The binder covers a mostly helical surface of a HEAT repeat domain-containing protein from Lysinibacillus, where an acidic stretch borders leucines, aromatic rings and several basic side chains.

Target sequence: MEKEILQLFSKLTEHDREIQFESYEELMKIMQEPVDWTYAVWEQLVQALTYKDGHVRARAVQFLCALAAKSDPEERVLEDFLKIWAVTYDDKTVTARHSLQAIWQIGLAGQVQRDLVVSYLAKRFQTCIDEKHSTLIRYDIIVSFKKLFDATSDKKLLEIAQRLIEEEQDAKYKKKYKTAIR

Starting minibinder, 91 residues: MSLEEDQKRKIRELLRQLAEVVAELVKEQGTPELKKFYSLTKKAIDDLTDFDKAFEAIRKQAKKVAKGLSRESRRDIFYLISRIQFYLVFN

In silico complex, binder last:
């Protein structure tokens, strides 16, 4: 793994939040294209999914999802999907939301990965009604369907999202979700 | 123990598919780890009482055998495991 990449990951552990954020943004840019160091960091990122700091947990999800999308030829994400999905239920709302907002990218890795993440997101939309932040969870899920559709042109994603939106009983939130899927 | 009959039916079907995949791997390789994986999967098909504990054992054994498996075999196994988990999570 190149020295520059090692330095970016090292900077994520510095106390200076501006340095951490700059390194995070640079790593996310790099991960938008295929990289050859996925498996050099993969296990450390999986271990970070249960770290005590919620920002570390969310960042680990975001990196794993970005790597899965473009840089996971061995399909390692299938092995660790359940651990990644668990963070979408994180006790810290910000961590849970960042994770839920990132996980659609797993659907770019392949059709098996897409079927998996889509089924989980669709069912979560239906079952989250009893959760404390259900309207935020539903919104994040609809935005995730929109992002995955924009990236794949898979019209089944729009059909699923439209059916889910019709299940929403509150007219204001139903309208908000309809706007998000456009 | 509290699984609904519809959930039990779906979980058993997925476990049978998993057992078929693992049975072929046992024929090809026959390692003790794969034979244990097969045994855990077959036992769970017959008895879904306290399935959370049985499924934890299945998941742990899957991680142990994964290192020695092809990408295609890992895909089949972990997709099926995630499908079984789906019916537990969304109970």
């Amino acid at each position: 793994m190149e020295k520059e990449i090692l330095q970016l990951f090292s900077k994520l552990t510095e106390h200076d939040r501006e340095i951490q954020f700059e390194s995070y943004e640079e790593l996310m840019k790099i991960m938008q294209e295929p990289v050859d160091w996925t498996y050099a960091v993969w296990e450390q990122l999986v271990q970070a999914l249960t770290y005590k700091d919620g920002h570390v947990r969310a960042r680990a999800v975001q990196f794993l999802c970005a790597l899965a999308a473009k840089s996971d030829p061995e399909e390692r994400v299938l092995e660790d999907f359940l651990k990644i999905w668990a963070v979408t239920y994180d006790d810290k709302t910000v961590t849970a939301r960042h994770s839920l907002q990132a996980i659609w990218q797993i659907g770019l890795a392949g059709q098996v990965q897409r079927d998996l993440v889509v089924s989980y997101l669709a069912k979560r939309f239906q079952t989250c009604i009893d959760e404390k932040h259900s309207t935020l969870i539903r919104y994040d899920i609809i935005v995730s369907f929109k992002k995955l559709f924009d990236a794949t042109s898979d019209k089944k994603l729009l059909e699923i999202a439209q059916r889910l939106i019709e299940e929403e009983q509150d007219a204001k939130y139903k309208k908000k979700y309809k706007t998000a899927i456009r | 123990m509290s699984l609904e009959e519809d959930q039990k039916r779906k979980i058993r079907e997925l476990l049978r598919q998993l057992a078929e995949v693992v049975a072929e791997l046992v024929k090809e390789q026959g390692t003790p780890e794969l034979k244990k994986f097969y045994s855990l999967t077959k036992k769970a098909i017959d008895d879904l009482t306290d399935f959370d504990k049985a499924f934890e054992a299945i998941r742990k054994q899957a991680k142990k055998v994964a290192k020695g498996l092809s990408r295609e075999s890992r895909r089949d196994i972990f997709y099926l495991i995630s499908r079984i988990q789906f019916y537990l999570v969304f109970n």

All structures and binding changes here are computed, and none has been checked by experiment. Each trial alters the baseline, the best design so far. Substituted residues belong to the binder, and the residues they touch belong to the target.

## Trial 1: Phe78 and Phe86

Phe78 rests on the target's Leu78 and Glu79, and Phe86 on Ser119, Tyr120 and Lys123. What happens with lysine in place of Phe78 and aspartate in place of Phe86?

Prediction: The pair is expected to hurt greatly, and no reliable binding pose emerges. Charged groups probably suit these packing sites poorly, though neither substitution is tested alone.

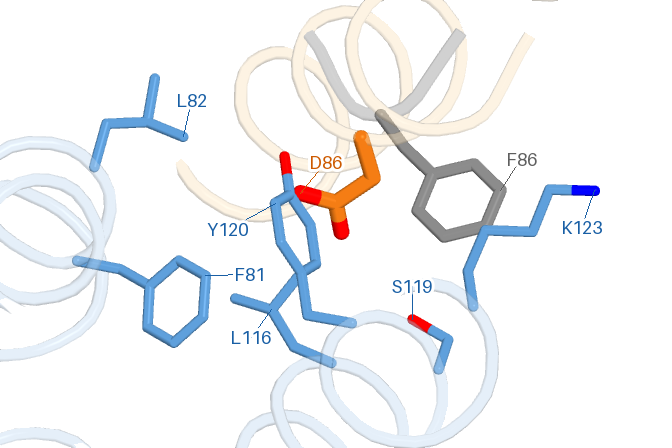
Aspartate (orange) in place of Phe86 (gray), overlaid on the baseline pose, with target Ser119, Tyr120 and Lys123 in blue. Each close-up shows one of several predicted models, with close polar atoms joined by dashes; only those that persist from model to model count as bonds in the text.

## Trial 2: Arg71 and Ser82

Arg71 hydrogen-bonds to the backbone of target Pro73 and lies against Glu74 and Glu75, while Ser82 touches Leu116. What about valine in place of Arg71 and phenylalanine in place of Ser82?

Prediction: This variant is predicted to bind far more weakly. The ring reaches target Leu78, Phe81 and Leu82, but the Pro73 bond disappears, as do salt bridges to Glu74 and Glu79. The added bulk may displace neighboring contacts.

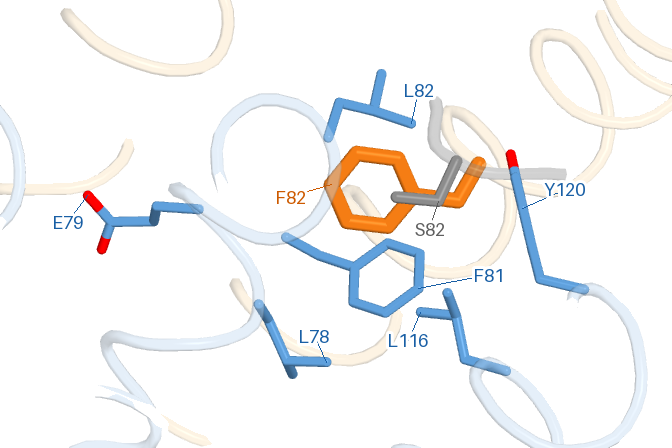
Phenylalanine in place of Ser82, with target Leu78, Phe81, Leu82 and Leu116.

## Trial 3: Arg75

Arg75 forms a salt bridge with target Glu75 and touches Leu78 and Val112. How does proline in place of Arg75 fare?

Prediction: Much weaker binding is expected, with no dependable pose. Proline removes the charge and may also distort the binder's fourth helix.

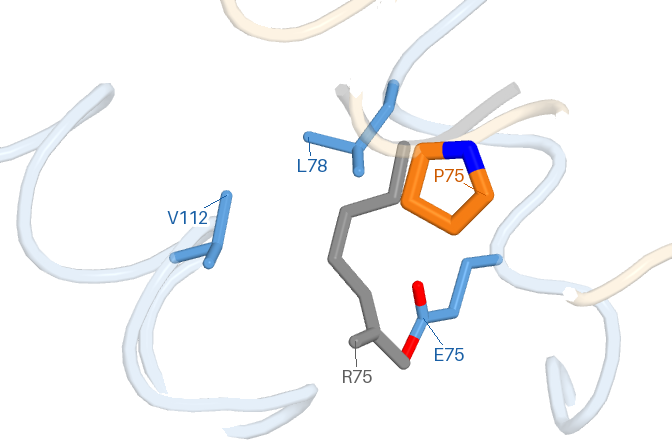
Proline in place of Arg75, overlaid on the baseline pose beside target Glu75, Leu78 and Val112.

## Trial 4: Ala66 and Ser82

Ala66 grazes target Glu79, and Ser82 sits against Leu116. What follows from tyrosine in place of Ala66 and tryptophan in place of Ser82?

Prediction: Together they are expected to hurt badly, leaving the binder's placement uncertain. Position 82 may lack room for a ring, although both trials there include a second substitution.

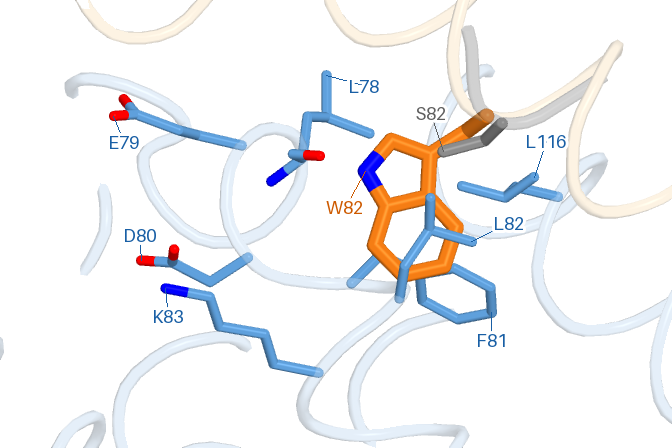
Tryptophan in place of Ser82, overlaid on the baseline pose near target Phe81, Leu82 and Leu116.

## Trial 5: Gln85

Gln85, on the fourth helix, leans on target Leu82. What does arginine in place of Gln85 do?

Prediction: Binding is predicted to weaken sharply, and no clear pose is found. A positive charge is probably unwelcome against this leucine.

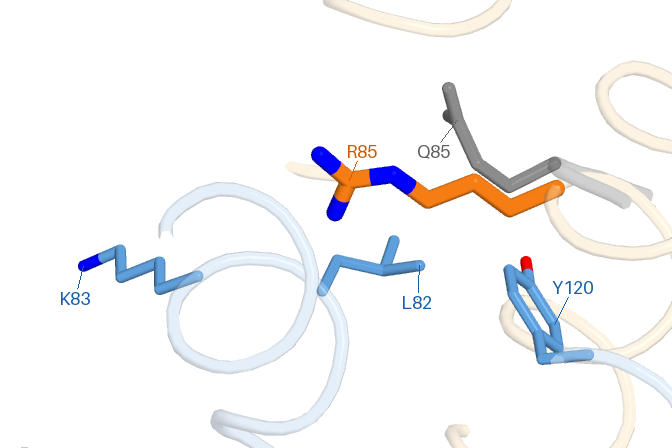
Arginine in place of Gln85, overlaid on the baseline pose with target Leu82, Lys83 and Tyr120.

## Trial 6: Leu69

Leu69 lies in a loop, without lasting target contact. Does alanine in place of Leu69 matter?

Prediction: Little change is expected. Alanine makes no steady contact either, and the baseline keeps leucine.

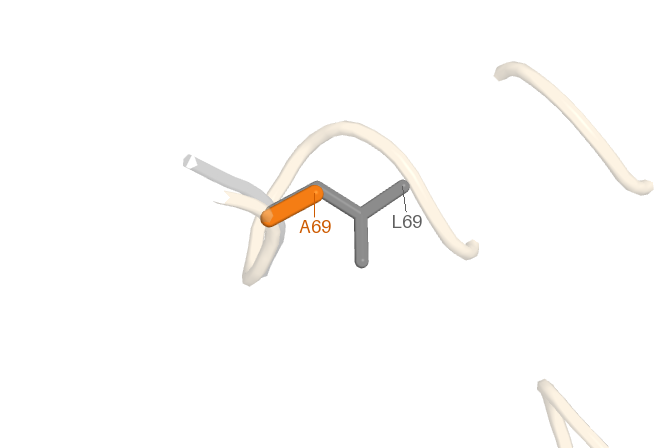
Alanine in place of Leu69, with no target residue close enough to draw.

## Trial 7: Glu4 and Thr49

Neither of these loop residues consistently touches the target. What about threonine in place of Glu4 and serine in place of Thr49?

Prediction: The variant is predicted to bind about as well, probably because both positions stay outside the interface. Neither substitution is kept.

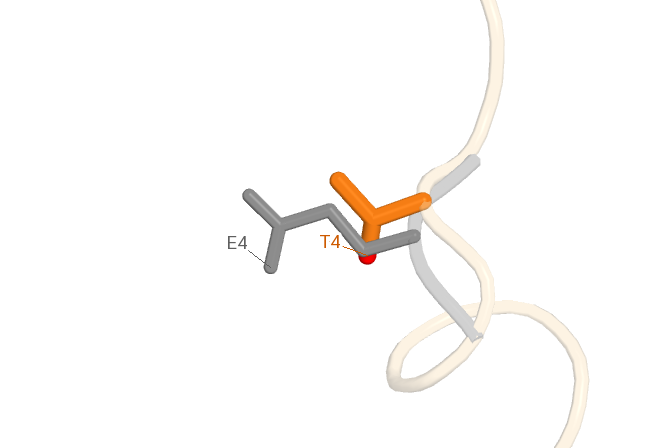
Threonine in place of Glu4, with no target residue near enough to show.

## Trial 8: Lys63

From the third helix, Lys63 forms salt bridges with target Glu79 and Asp80, near the like-charged Lys83. How does leucine in place of Lys63 fare?

Prediction: It is expected to hurt severely, and the pose becomes unreliable. The salt bridges likely outweigh any repulsion from Lys83.

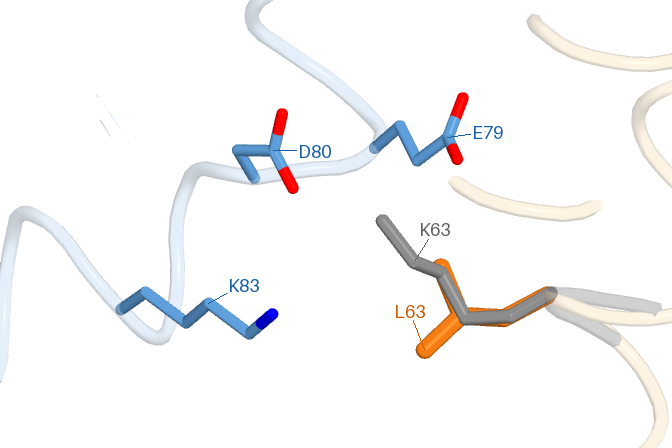
Leucine in place of Lys63, overlaid on the baseline pose beside target Glu79, Asp80 and Lys83.

## Trial 9: Gln85

Gln85 holds a polar side chain against target Leu82. What happens with phenylalanine in place of Gln85?

Prediction: This design is predicted to bind more tightly and becomes the baseline. The ring touches both Leu82 and Tyr120, and the binder's Arg59 now also meets Leu82. An uncharged aromatic group plausibly covers this hydrophobic patch better than glutamine or arginine.

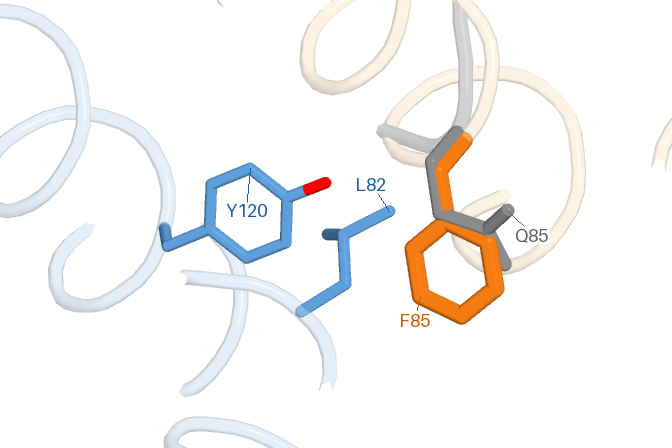
Phenylalanine in place of Gln85, with target Leu82 and Tyr120.

## Trial 10: Lys63 and Arg74

Lys63 pairs with target Glu79 and Asp80, while Arg74 holds Glu74 through a salt bridge and a backbone hydrogen bond. What comes of arginine in place of Lys63 and isoleucine in place of Arg74?

Prediction: Far weaker binding is expected, with no trustworthy pose. Isoleucine cannot pair with Glu74, and arginine may fit differently despite keeping lysine's charge. Either could be responsible.

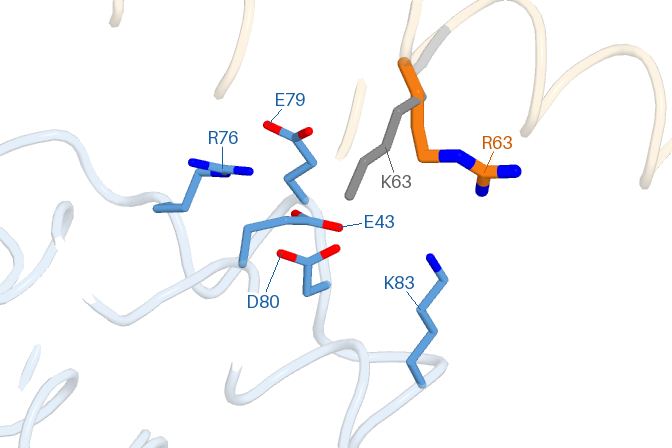
Arginine in place of Lys63, overlaid on the baseline pose near target Arg76, Glu79, Asp80 and Lys83.

## Trial 11: Lys63

Besides its acidic partners, Lys63 has the target's positive Arg76 and Lys83 nearby. What does valine in place of Lys63 do?

Prediction: The substitution is expected to hurt greatly. The binder adopts a different pose, with valine against target Leu82. As with leucine, losing the salt bridges seems to remove an anchor.

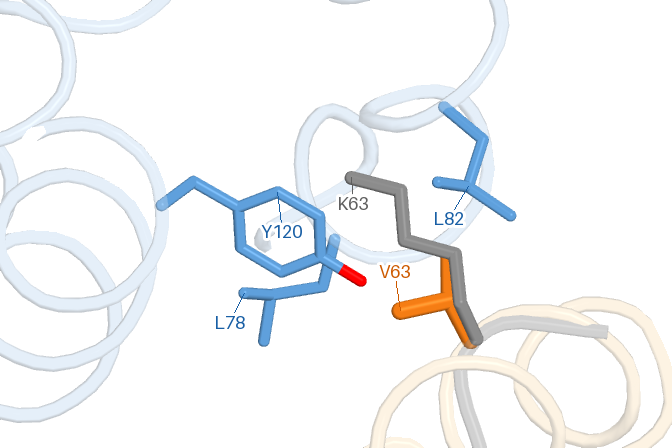
Valine in place of Lys63, with the baseline binder overlaid on the new pose near target Leu78, Leu82 and Tyr120.

## Trial 12: Arg75

Arg75 still engages target Glu75, Leu78 and Val112. What about alanine in place of Arg75?

Prediction: The variant is predicted to bind much more weakly and cannot be placed with confidence. Alanine suits helices, so the loss of arginine's charge and reach probably matters in the proline variant too.

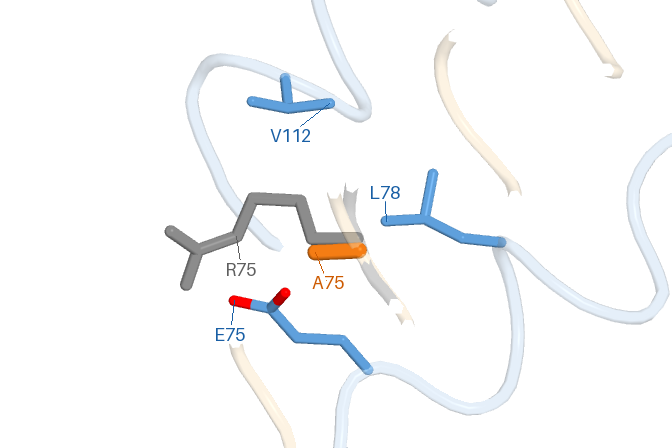
Alanine in place of Arg75, overlaid on the baseline pose with target Glu75, Leu78 and Val112.

## Trial 13: Phe78 and Arg83

Phe78 covers target Leu78 and Glu79, and Arg83 hydrogen-bonds to Ser119. How do methionine in place of Phe78 and leucine in place of Arg83 fare?

Prediction: They are expected to hurt badly, and no convincing pose results. The cause could be the missing ring, the missing hydrogen bond or both.

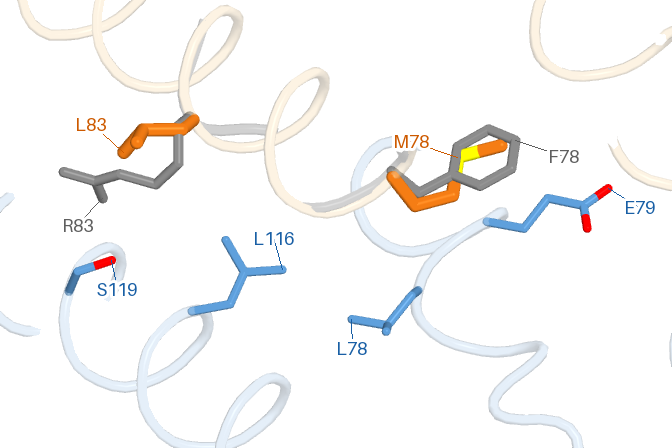
Methionine in place of Phe78 and leucine in place of Arg83, overlaid on the baseline pose near target Leu78, Glu79, Leu116 and Ser119.

## Trial 14: Phe55 and Arg71

Phe55 just brushes target Leu82, and Arg71 lies along the loop from Pro73 to Glu75. What happens with tyrosine in place of both Phe55 and Arg71?

Prediction: Binding is predicted to be far weaker, with the pose unresolved. The acidic loop may prefer arginine to tyrosine or valine, but position 71 is never changed alone.

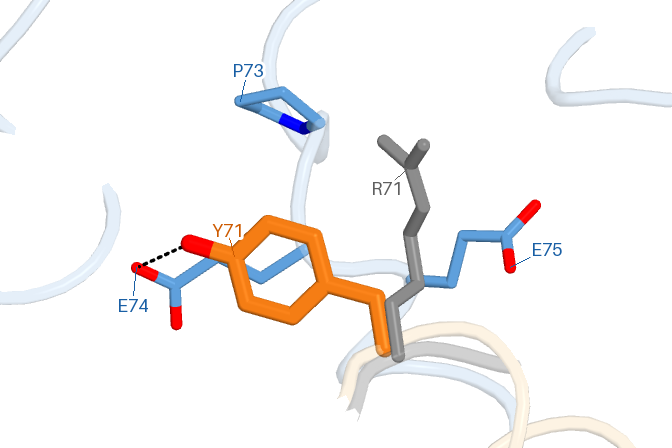
Tyrosine in place of Arg71, with target Pro73, Glu74 and Glu75.

## Trial 15: Arg59 and Phe85

Both residues touch target Leu82, and Phe85 also meets Tyr120. What follows from tyrosine in place of both Arg59 and Phe85?

Prediction: The pair is expected to help, and both enter the baseline. Tyr59 hydrogen-bonds to the backbone of target Glu79 and rests on Lys83, Tyr85 keeps phenylalanine's partners, and the binder's Phe55 settles against Leu82. The new bond and less positive charge near Lys83 may contribute, though the substitutions' shares cannot be separated.

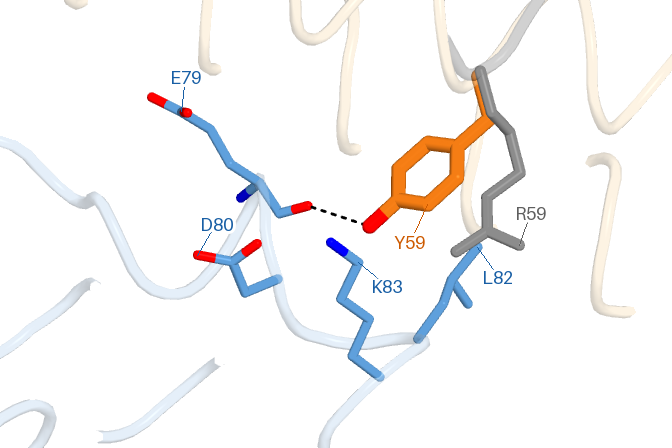
Tyrosine in place of Arg59, with target Glu79, Asp80, Leu82 and Lys83.

## Trial 16: Tyr79

Tyr79 spans target Val112 and Leu116 from the fourth helix. What does isoleucine in place of Tyr79 do?

Prediction: Much weaker binding is expected. Isoleucine reaches only Val112, while the binder's Ser82 loses Leu116 and its Lys63 loses the salt bridge to Glu79. The larger ring may help seat the whole binder.

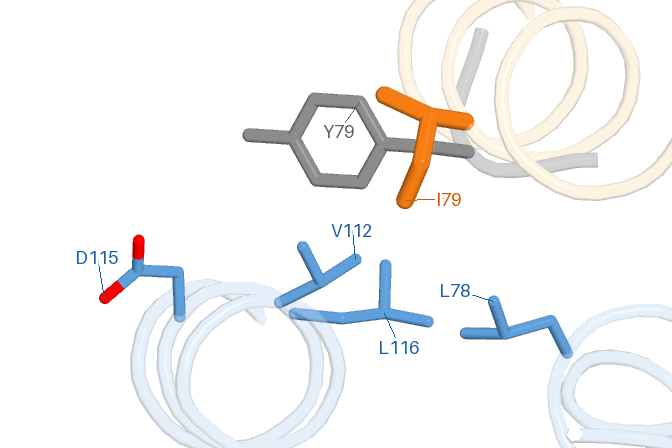
Isoleucine in place of Tyr79, with target Val112 and Leu116.

## What the predictions favor

The best design carries tyrosine in place of both Arg59 and Gln85, and is predicted to bind far more tightly than the start, with a confidently modelled interface.

Final sequence: MSLEEDQKRKIRELLRQLAEVVAELVKEQGTPELKKFYSLTKKAIDDLTDFDKAFEAIYKQAKKVAKGLSRESRRDIFYLISRIYFYLVFN

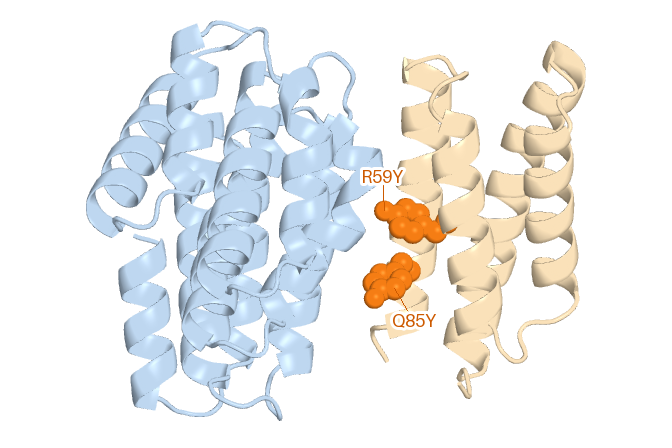
The final complex, with the target pale blue, the binder pale orange and side chains that differ from the start as orange spheres.

The predictions favor positive side chains facing the target's acidic stretch. The evidence is clearest for the binder's Lys63 and Arg75, while support for Arg71 and Arg74 comes from paired substitutions.

Over the hydrophobic surface they favor aromatic rings: tyrosine at binder position 79, phenylalanine or tyrosine at 85, and probably Phe78, Phe86 and Tyr59. The binder's Phe90 also packs broadly, including against target Trp85 and Tyr120, but is untested.

They argue against removing the salt bridges, putting charge on the hydrophobic patch, shrinking Tyr79 and, less certainly, replacing the small Ser82 with a bulky ring. The loop substitutions tried outside the interface are expected to make little difference.